Side-chain replacements in a minibinder against a Microbulbifer thioesterase domain-containing protein

Target sequence: MTEPSPKEFRELVKGFFEQIPFNKQIGLEMRELDLEQLTLSAAFELRPELIGNIWKNILHGGVIATALDTVGGLTAMVAAYQRLGDIHWKEKAERLSKLGTVDMRVDYLKPGRGEHFLCKGSILRTGNKLVVTRMELFNDSEELIATGTATYLY

Starting binder sequence: DEAETERDLREFRRRVRHVGGERRRRVEDAIRQIEEIMPELRELRRRGLYHTPMYQLILQSALIAFIRAAKQLLQ

Backbone model:
Amino acid sequence: MTEPSPKEFRELVKGFFEQIPFNKQIGLEMRELDLEQLTLSAAFELRPELIGNIWKNILHGGVIATALDTVGGLTAMVAAYQRLGDIHWKEKAERLSKLGTVDMRVDYLKPGRGEHFLCKGSILRTGNKLVVTRMELFNDSEELIATGTATYLY
Amino acid sequence: DEAETERDLREFRRRVRHVGGERRRRVEDAIRQIEEIMPELRELRRRGLYHTPMYQLILQSALIAFIRAAKQLLQ
Repeated sequence: MTEPSPKEFRELVKGFFEQIPFNKQIGLEMRELDLEQLTLSAAFELRPELIGNIWKNILHGGVIATALDTVGGLTAMVAAYQRLGDIHWKEKAERLSKLGTVDMRVDYLKPGRGEHFLCKGSILRTGNKLVVTRMELFNDSEELIATGTATYLY
Repeated sequence: DEAETERDLREFRRRVRHVGGERRRRVEDAIRQIEEIMPELRELRRRGLYHTPMYQLILQSALIAFIRAAKQLLQ
């Protein structure tokens, strides 16, 4: 089986990611997907709906965790997609539709202050049935707000 | 889009008649794959993205790949 071009695949992934209802609610937009390095980034802006502490105007911890998880999960999906290689498209679709979060750890390092946030995902390990990812969330001052490590099964 | 894919299939079916050997077999296989994917993808789109989003993504990826393969083999 042949593969779409890198450009075509990136466009499909971007469309998929941005149309997930919860990602739309946060306002997540995919920025970069590097298919050789297996890295992904997505961005969003501060909005009143995302504030967890109204007295301090900082991001809700749940929003931070969701951004890390959705970026980590998409990064894991791309890694699994590449690892499965040139198998039959039906088998590939069945395997990847099972992809799910088994475990995620979030470390909140600084208050979620800022107007613009950038979440990055990268791969720690890709196995036959699991992917381990690292995620980082930065504000518009390039401060590291939070980190995550997650394991996805597929 | 679906209309464009149907036009491509019509062209592939017409042009494959003038190709022989392994190239013909590979084009015919790509046509069969496209024909198998299209009704599944149509049904998935009717049901909506949130039911089977990963399945839909992969089927669309495969569809694009088989169309490209047929075009390249028929050049």

The site comprises the target's N-terminal loop and helical stretches carrying E8 to F16, M77, Y81 and W89 to S97. The 75-residue binder meets it with helix 2 (including positions 33 to 40) and helix 3 (including 53 to 69). Residues named below outside these two ranges belong to the target. All structures and outcomes here come from computation, and none has been measured.

1. Problem: In helix 3, A65 rests on target T2, E3 and P4, and F66 on M1 and W89. What follows from A to H at position 65 with F to V at position 66? Solution: A large predicted loss. No reliable complex emerges, so neither replacement can be singled out.

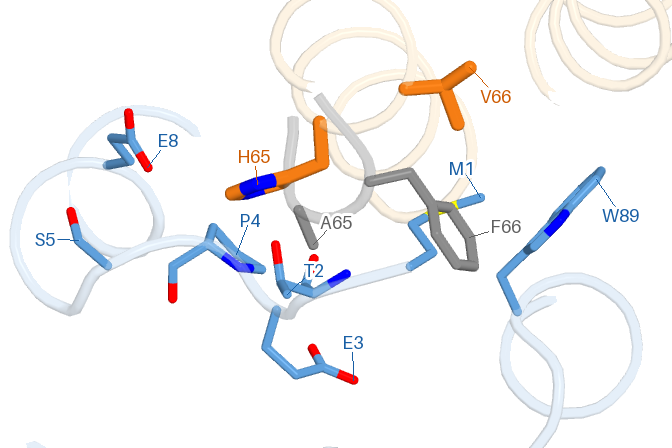
A to H at 65 and F to V at 66, with old side chains gray, new ones orange and target residues, including M1 to P4 and W89, blue. These views use one predicted model apiece and draw its polar contacts as dashes; the text counts only contacts that most of the models share.

2. Problem: Binder I37 touches target W89, while Y55 touches A93 and E94. How does I to V at position 37 with Y to K at position 55 fare? Solution: It is predicted to impair binding. V37 still reaches W89, but K55 keeps only A93, and R68 loses its hydrogen bond to the E3 backbone. Reduced packing at either replaced position may contribute.

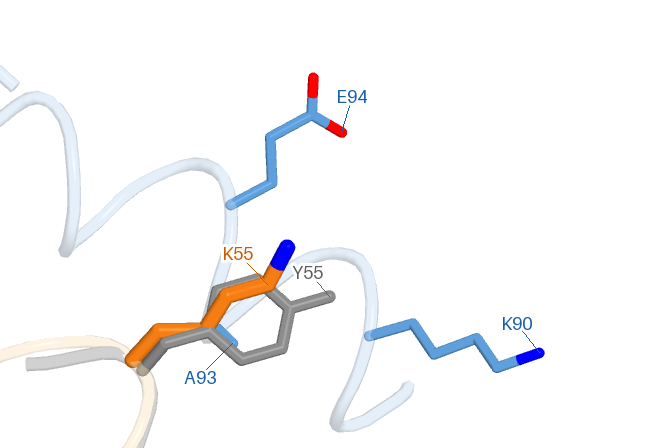
Y to K at 55, beside target K90, A93 and E94.

3. Problem: Binder F66 lies against target M1 and W89. What does F to Y at position 66 do alone? Solution: The calculation strongly disfavors it. The binder can no longer be placed with confidence; perhaps the added hydroxyl lacks room or a polar partner.

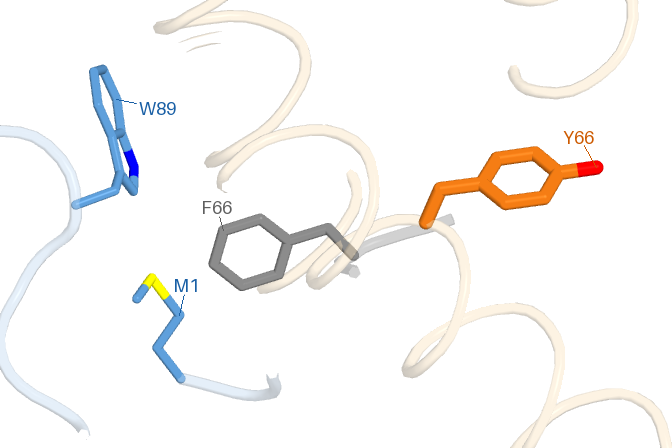
F to Y at 66, overlaid on the earlier pose, near target M1 and W89.

4. Problem: Binder A65 faces target T2, E3 and P4. What about A to G at position 65? Solution: It is predicted to improve binding and is carried forward. Glycine only grazes that loop, while I64 gains P4, E40 gains W89 and the Y55 backbone hydrogen-bonds to S97, though some other contacts lapse. Removing the methyl may let the helix settle differently.

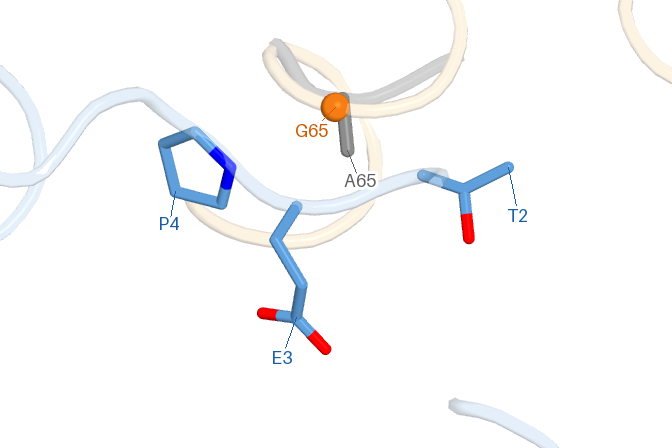
A to G at 65, beside target T2, E3 and P4.

5. Problem: In helix 2, E40 touches target W89 and forms a salt bridge with K90. How does E to D at position 40 compare? Solution: It is predicted to be highly deleterious. D40 hardly reaches W89 and the salt bridge disappears. The charge is the same, so the shorter reach is probably responsible.

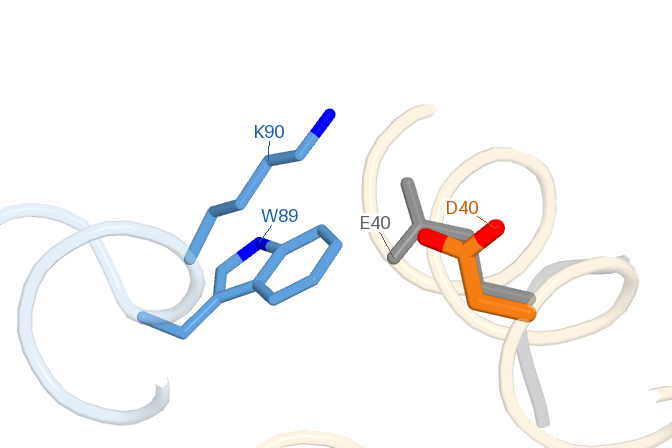
E to D at 40, beside target W89 and K90.

6. Problem: Binder I37 contacts target W89; Y55 contacts A93 and E94 and bonds to S97 through its backbone. What comes of I to F at position 37 with Y to Q at position 55? Solution: The predicted loss is large. F37 meets W89, and Q55 touches A93 and hydrogen-bonds to S97, but Q33, A62 and F66 all lose W89. The bulky ring may disturb that cluster, although its effect is not isolated.

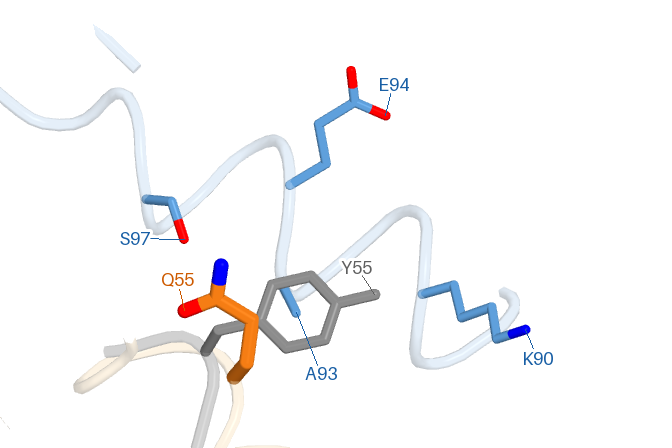
Y to Q at 55, beside target A93, E94 and S97.

7. Problem: Binder Q33 hydrogen-bonds to target W89, and R68 touches S5 and pairs with the charge of E8. What if Q to Y at position 33 accompanies R to Y at position 68? Solution: Binding is predicted to be severely impaired. The model gives no dependable arrangement to inspect, but losing either polar interaction could matter.

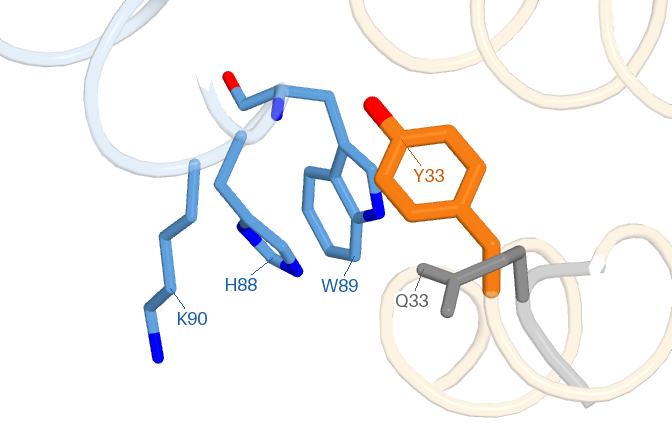
Q to Y at 33, overlaid on the earlier pose, near target H88, W89 and K90.

8. Problem: In helix 3, A62 sits against target W89. What does A to Y at position 62 bring? Solution: A predicted loss. Y62 touches E3, W89 and K92 and hydrogen-bonds to K92, while the Y55 backbone bond to S97 goes. Fitting the ring may shift the helix at a cost exceeding the added contacts.

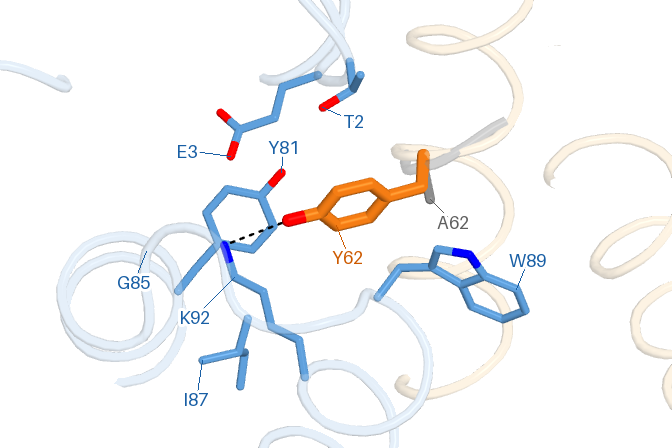
A to Y at 62, beside target E3, W89 and K92.

9. Problem: Binder P53 touches target F16, and I64 touches P4 and L12. How does P to S at position 53 with I to A at position 64 fare? Solution: The calculation favors the pair, and both are kept. S53 retains F16, A64 skims P4 and E8, and L57 and Q60 gain V13 and L12 respectively. Helix 3 may seat better, though the credit cannot be divided.

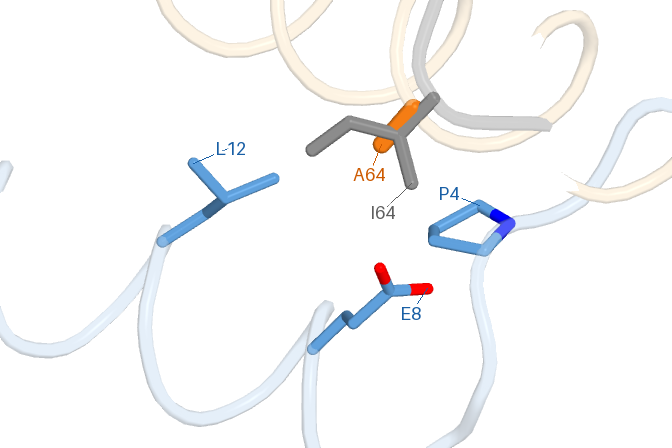
I to A at 64, beside target P4, E8 and L12.

10. Problem: In the best design so far, A62 contacts target W89 and R68 contacts S5. What results from A to Y at position 62 with R to V at position 68? Solution: The pair is strongly disfavored by the calculation. Y62 spreads over T2, E3, W89 and K92, hydrogen-bonding to E3, while V68 makes no lasting contact. Tyrosine was already disfavored alone, and losing arginine's reach may add to that.

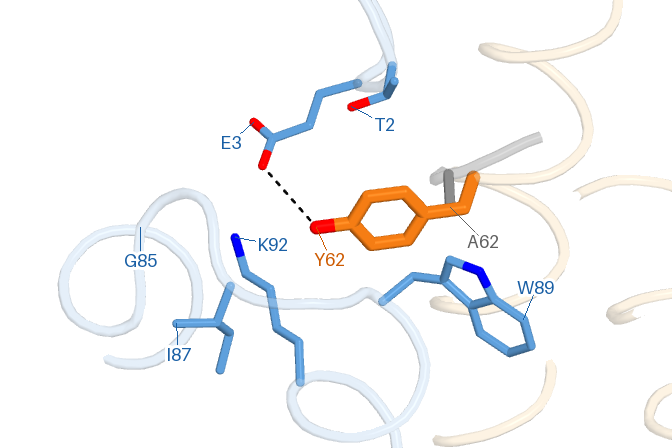
A to Y at 62, beside target T2, E3, W89 and K92.

11. Problem: Binder Q33 hydrogen-bonds to target W89. What is the effect of Q to K at position 33? Solution: It is predicted to impair binding greatly. K33 touches W89 without the bond. A likely reason is that glutamine can accept a hydrogen bond from the indole NH, whereas lysine's side chain cannot.

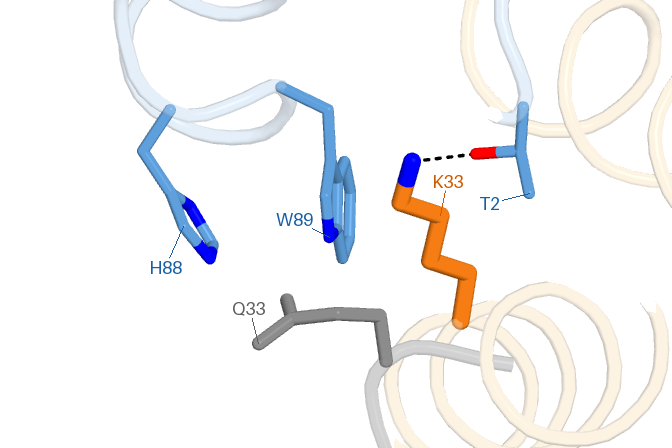
Q to K at 33, beside target H88 and W89.

12. Problem: In helix 3, S61 hydrogen-bonds to target Y81. What is the effect of S to I at position 61? Solution: A predicted gain, which joins the best design so far. I61 gives up the bond and nestles among P4, F9, L12 and Y81. Filling this largely nonpolar pocket apparently outweighs the polar contact.

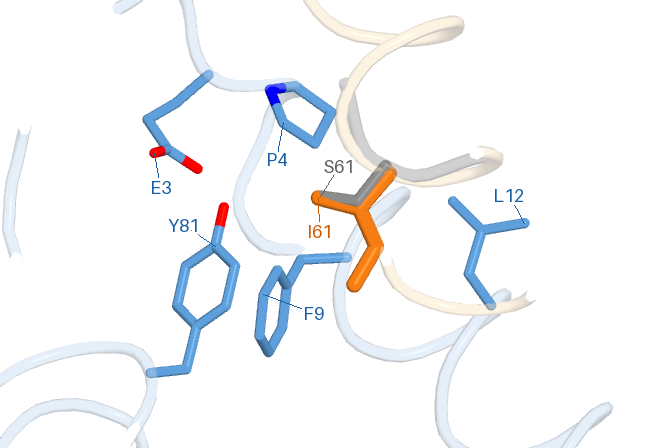
S to I at 61, beside target P4, F9, L12 and Y81.

13. Problem: Binder Q60 lightly brushes target L12. How does Q to R at position 60 compare? Solution: It is predicted to be about neutral, and Q60 stays. R60 lies more fully against L12, but this contact seems to add little.

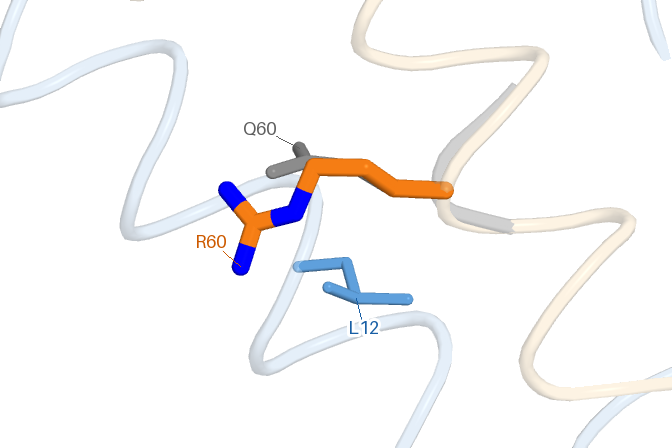
Q to R at 60, beside target L12.

14. Problem: Binder M54 lies among target F16, M77, L96 and S97. What follows from M to Q at position 54? Solution: The calculation shows little change, so M54 remains. Q54 loses M77, keeps the others and hydrogen-bonds to the L99 backbone. That bond may offset the lost nonpolar packing.

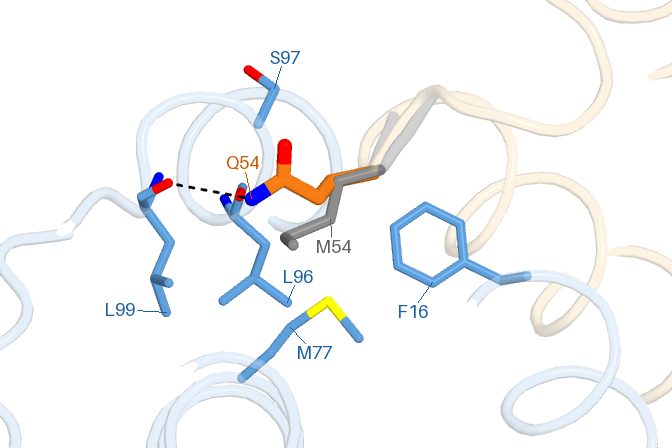
M to Q at 54, beside target F16, M77, L96 and L99.

15. Problem: Binder Q33 hydrogen-bonds to target W89, and E36 leans on the same residue. What about Q to F at position 33 with E to W at position 36? Solution: A large loss is predicted. F33 scarcely meets H88 and W89, W36 covers W89 and K90, and E40 loses its salt bridge to K90. Aromatic contact probably cannot make up for the missing polar interactions.

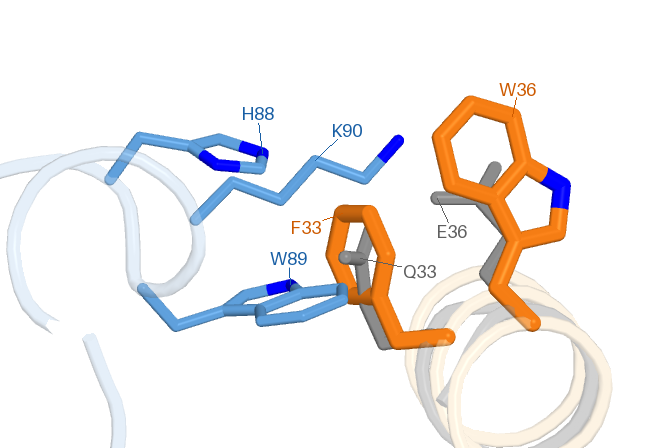
Q to F at 33 and E to W at 36, beside target H88, W89 and K90.

16. Problem: Binder Y55 lies along target A93, E94 and S97. What does Y to V at position 55 do? Solution: The predicted effect is roughly neutral, and Y55 is retained. V55 makes only glancing contact with A93 and S97, suggesting that the ring is dispensable here.

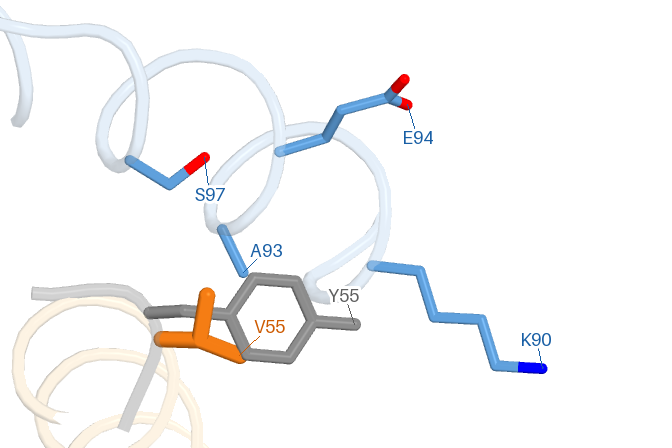
Y to V at 55, beside target A93, E94 and S97.

The best design overall comes from trial 12. It carries S53, I61, A64 and G65 and is predicted to bind far better than the start.

Final sequence: DEAETERDLREFRRRVRHVGGERRRRVEDAIRQIEEIMPELRELRRRGLYHTSMYQLILQIALAGFIRAAKQLLQ

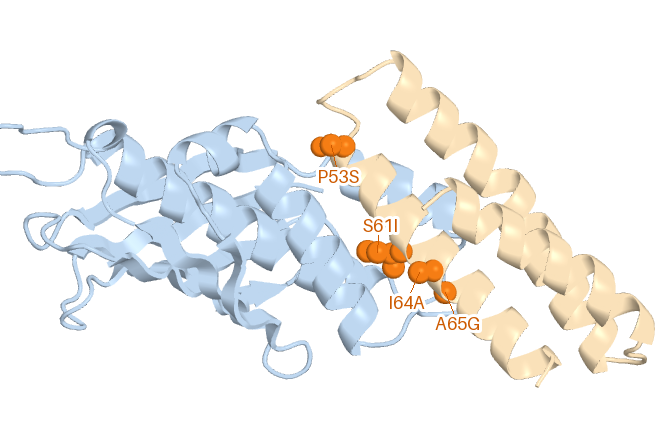
The final complex, with the target pale blue, the binder pale orange and side chains that differ from the start as orange spheres.

The predictions favor a binder that surrounds target W89 with I37, L59, A62 and F66, supported by a hydrogen-bonding glutamine at 33 and a glutamate at 40 long enough to reach target K90. Along helix 3, M54, L57 and I58 cover the largely nonpolar surface, and position 61 prefers hydrophobic isoleucine to serine. Small residues suit the side facing the target's N-terminal loop: glycine at 65, and alanine at 64, tested only together with serine at 53.

Positions 54, 55 and 60 tolerate glutamine, valine and arginine respectively. The calculations argue against shortening E40, putting lysine at 33, or placing tyrosine at 62 or 66. Aromatics at 33, 36 or 37 and replacements of R68 are also disfavored, though only tested in pairs.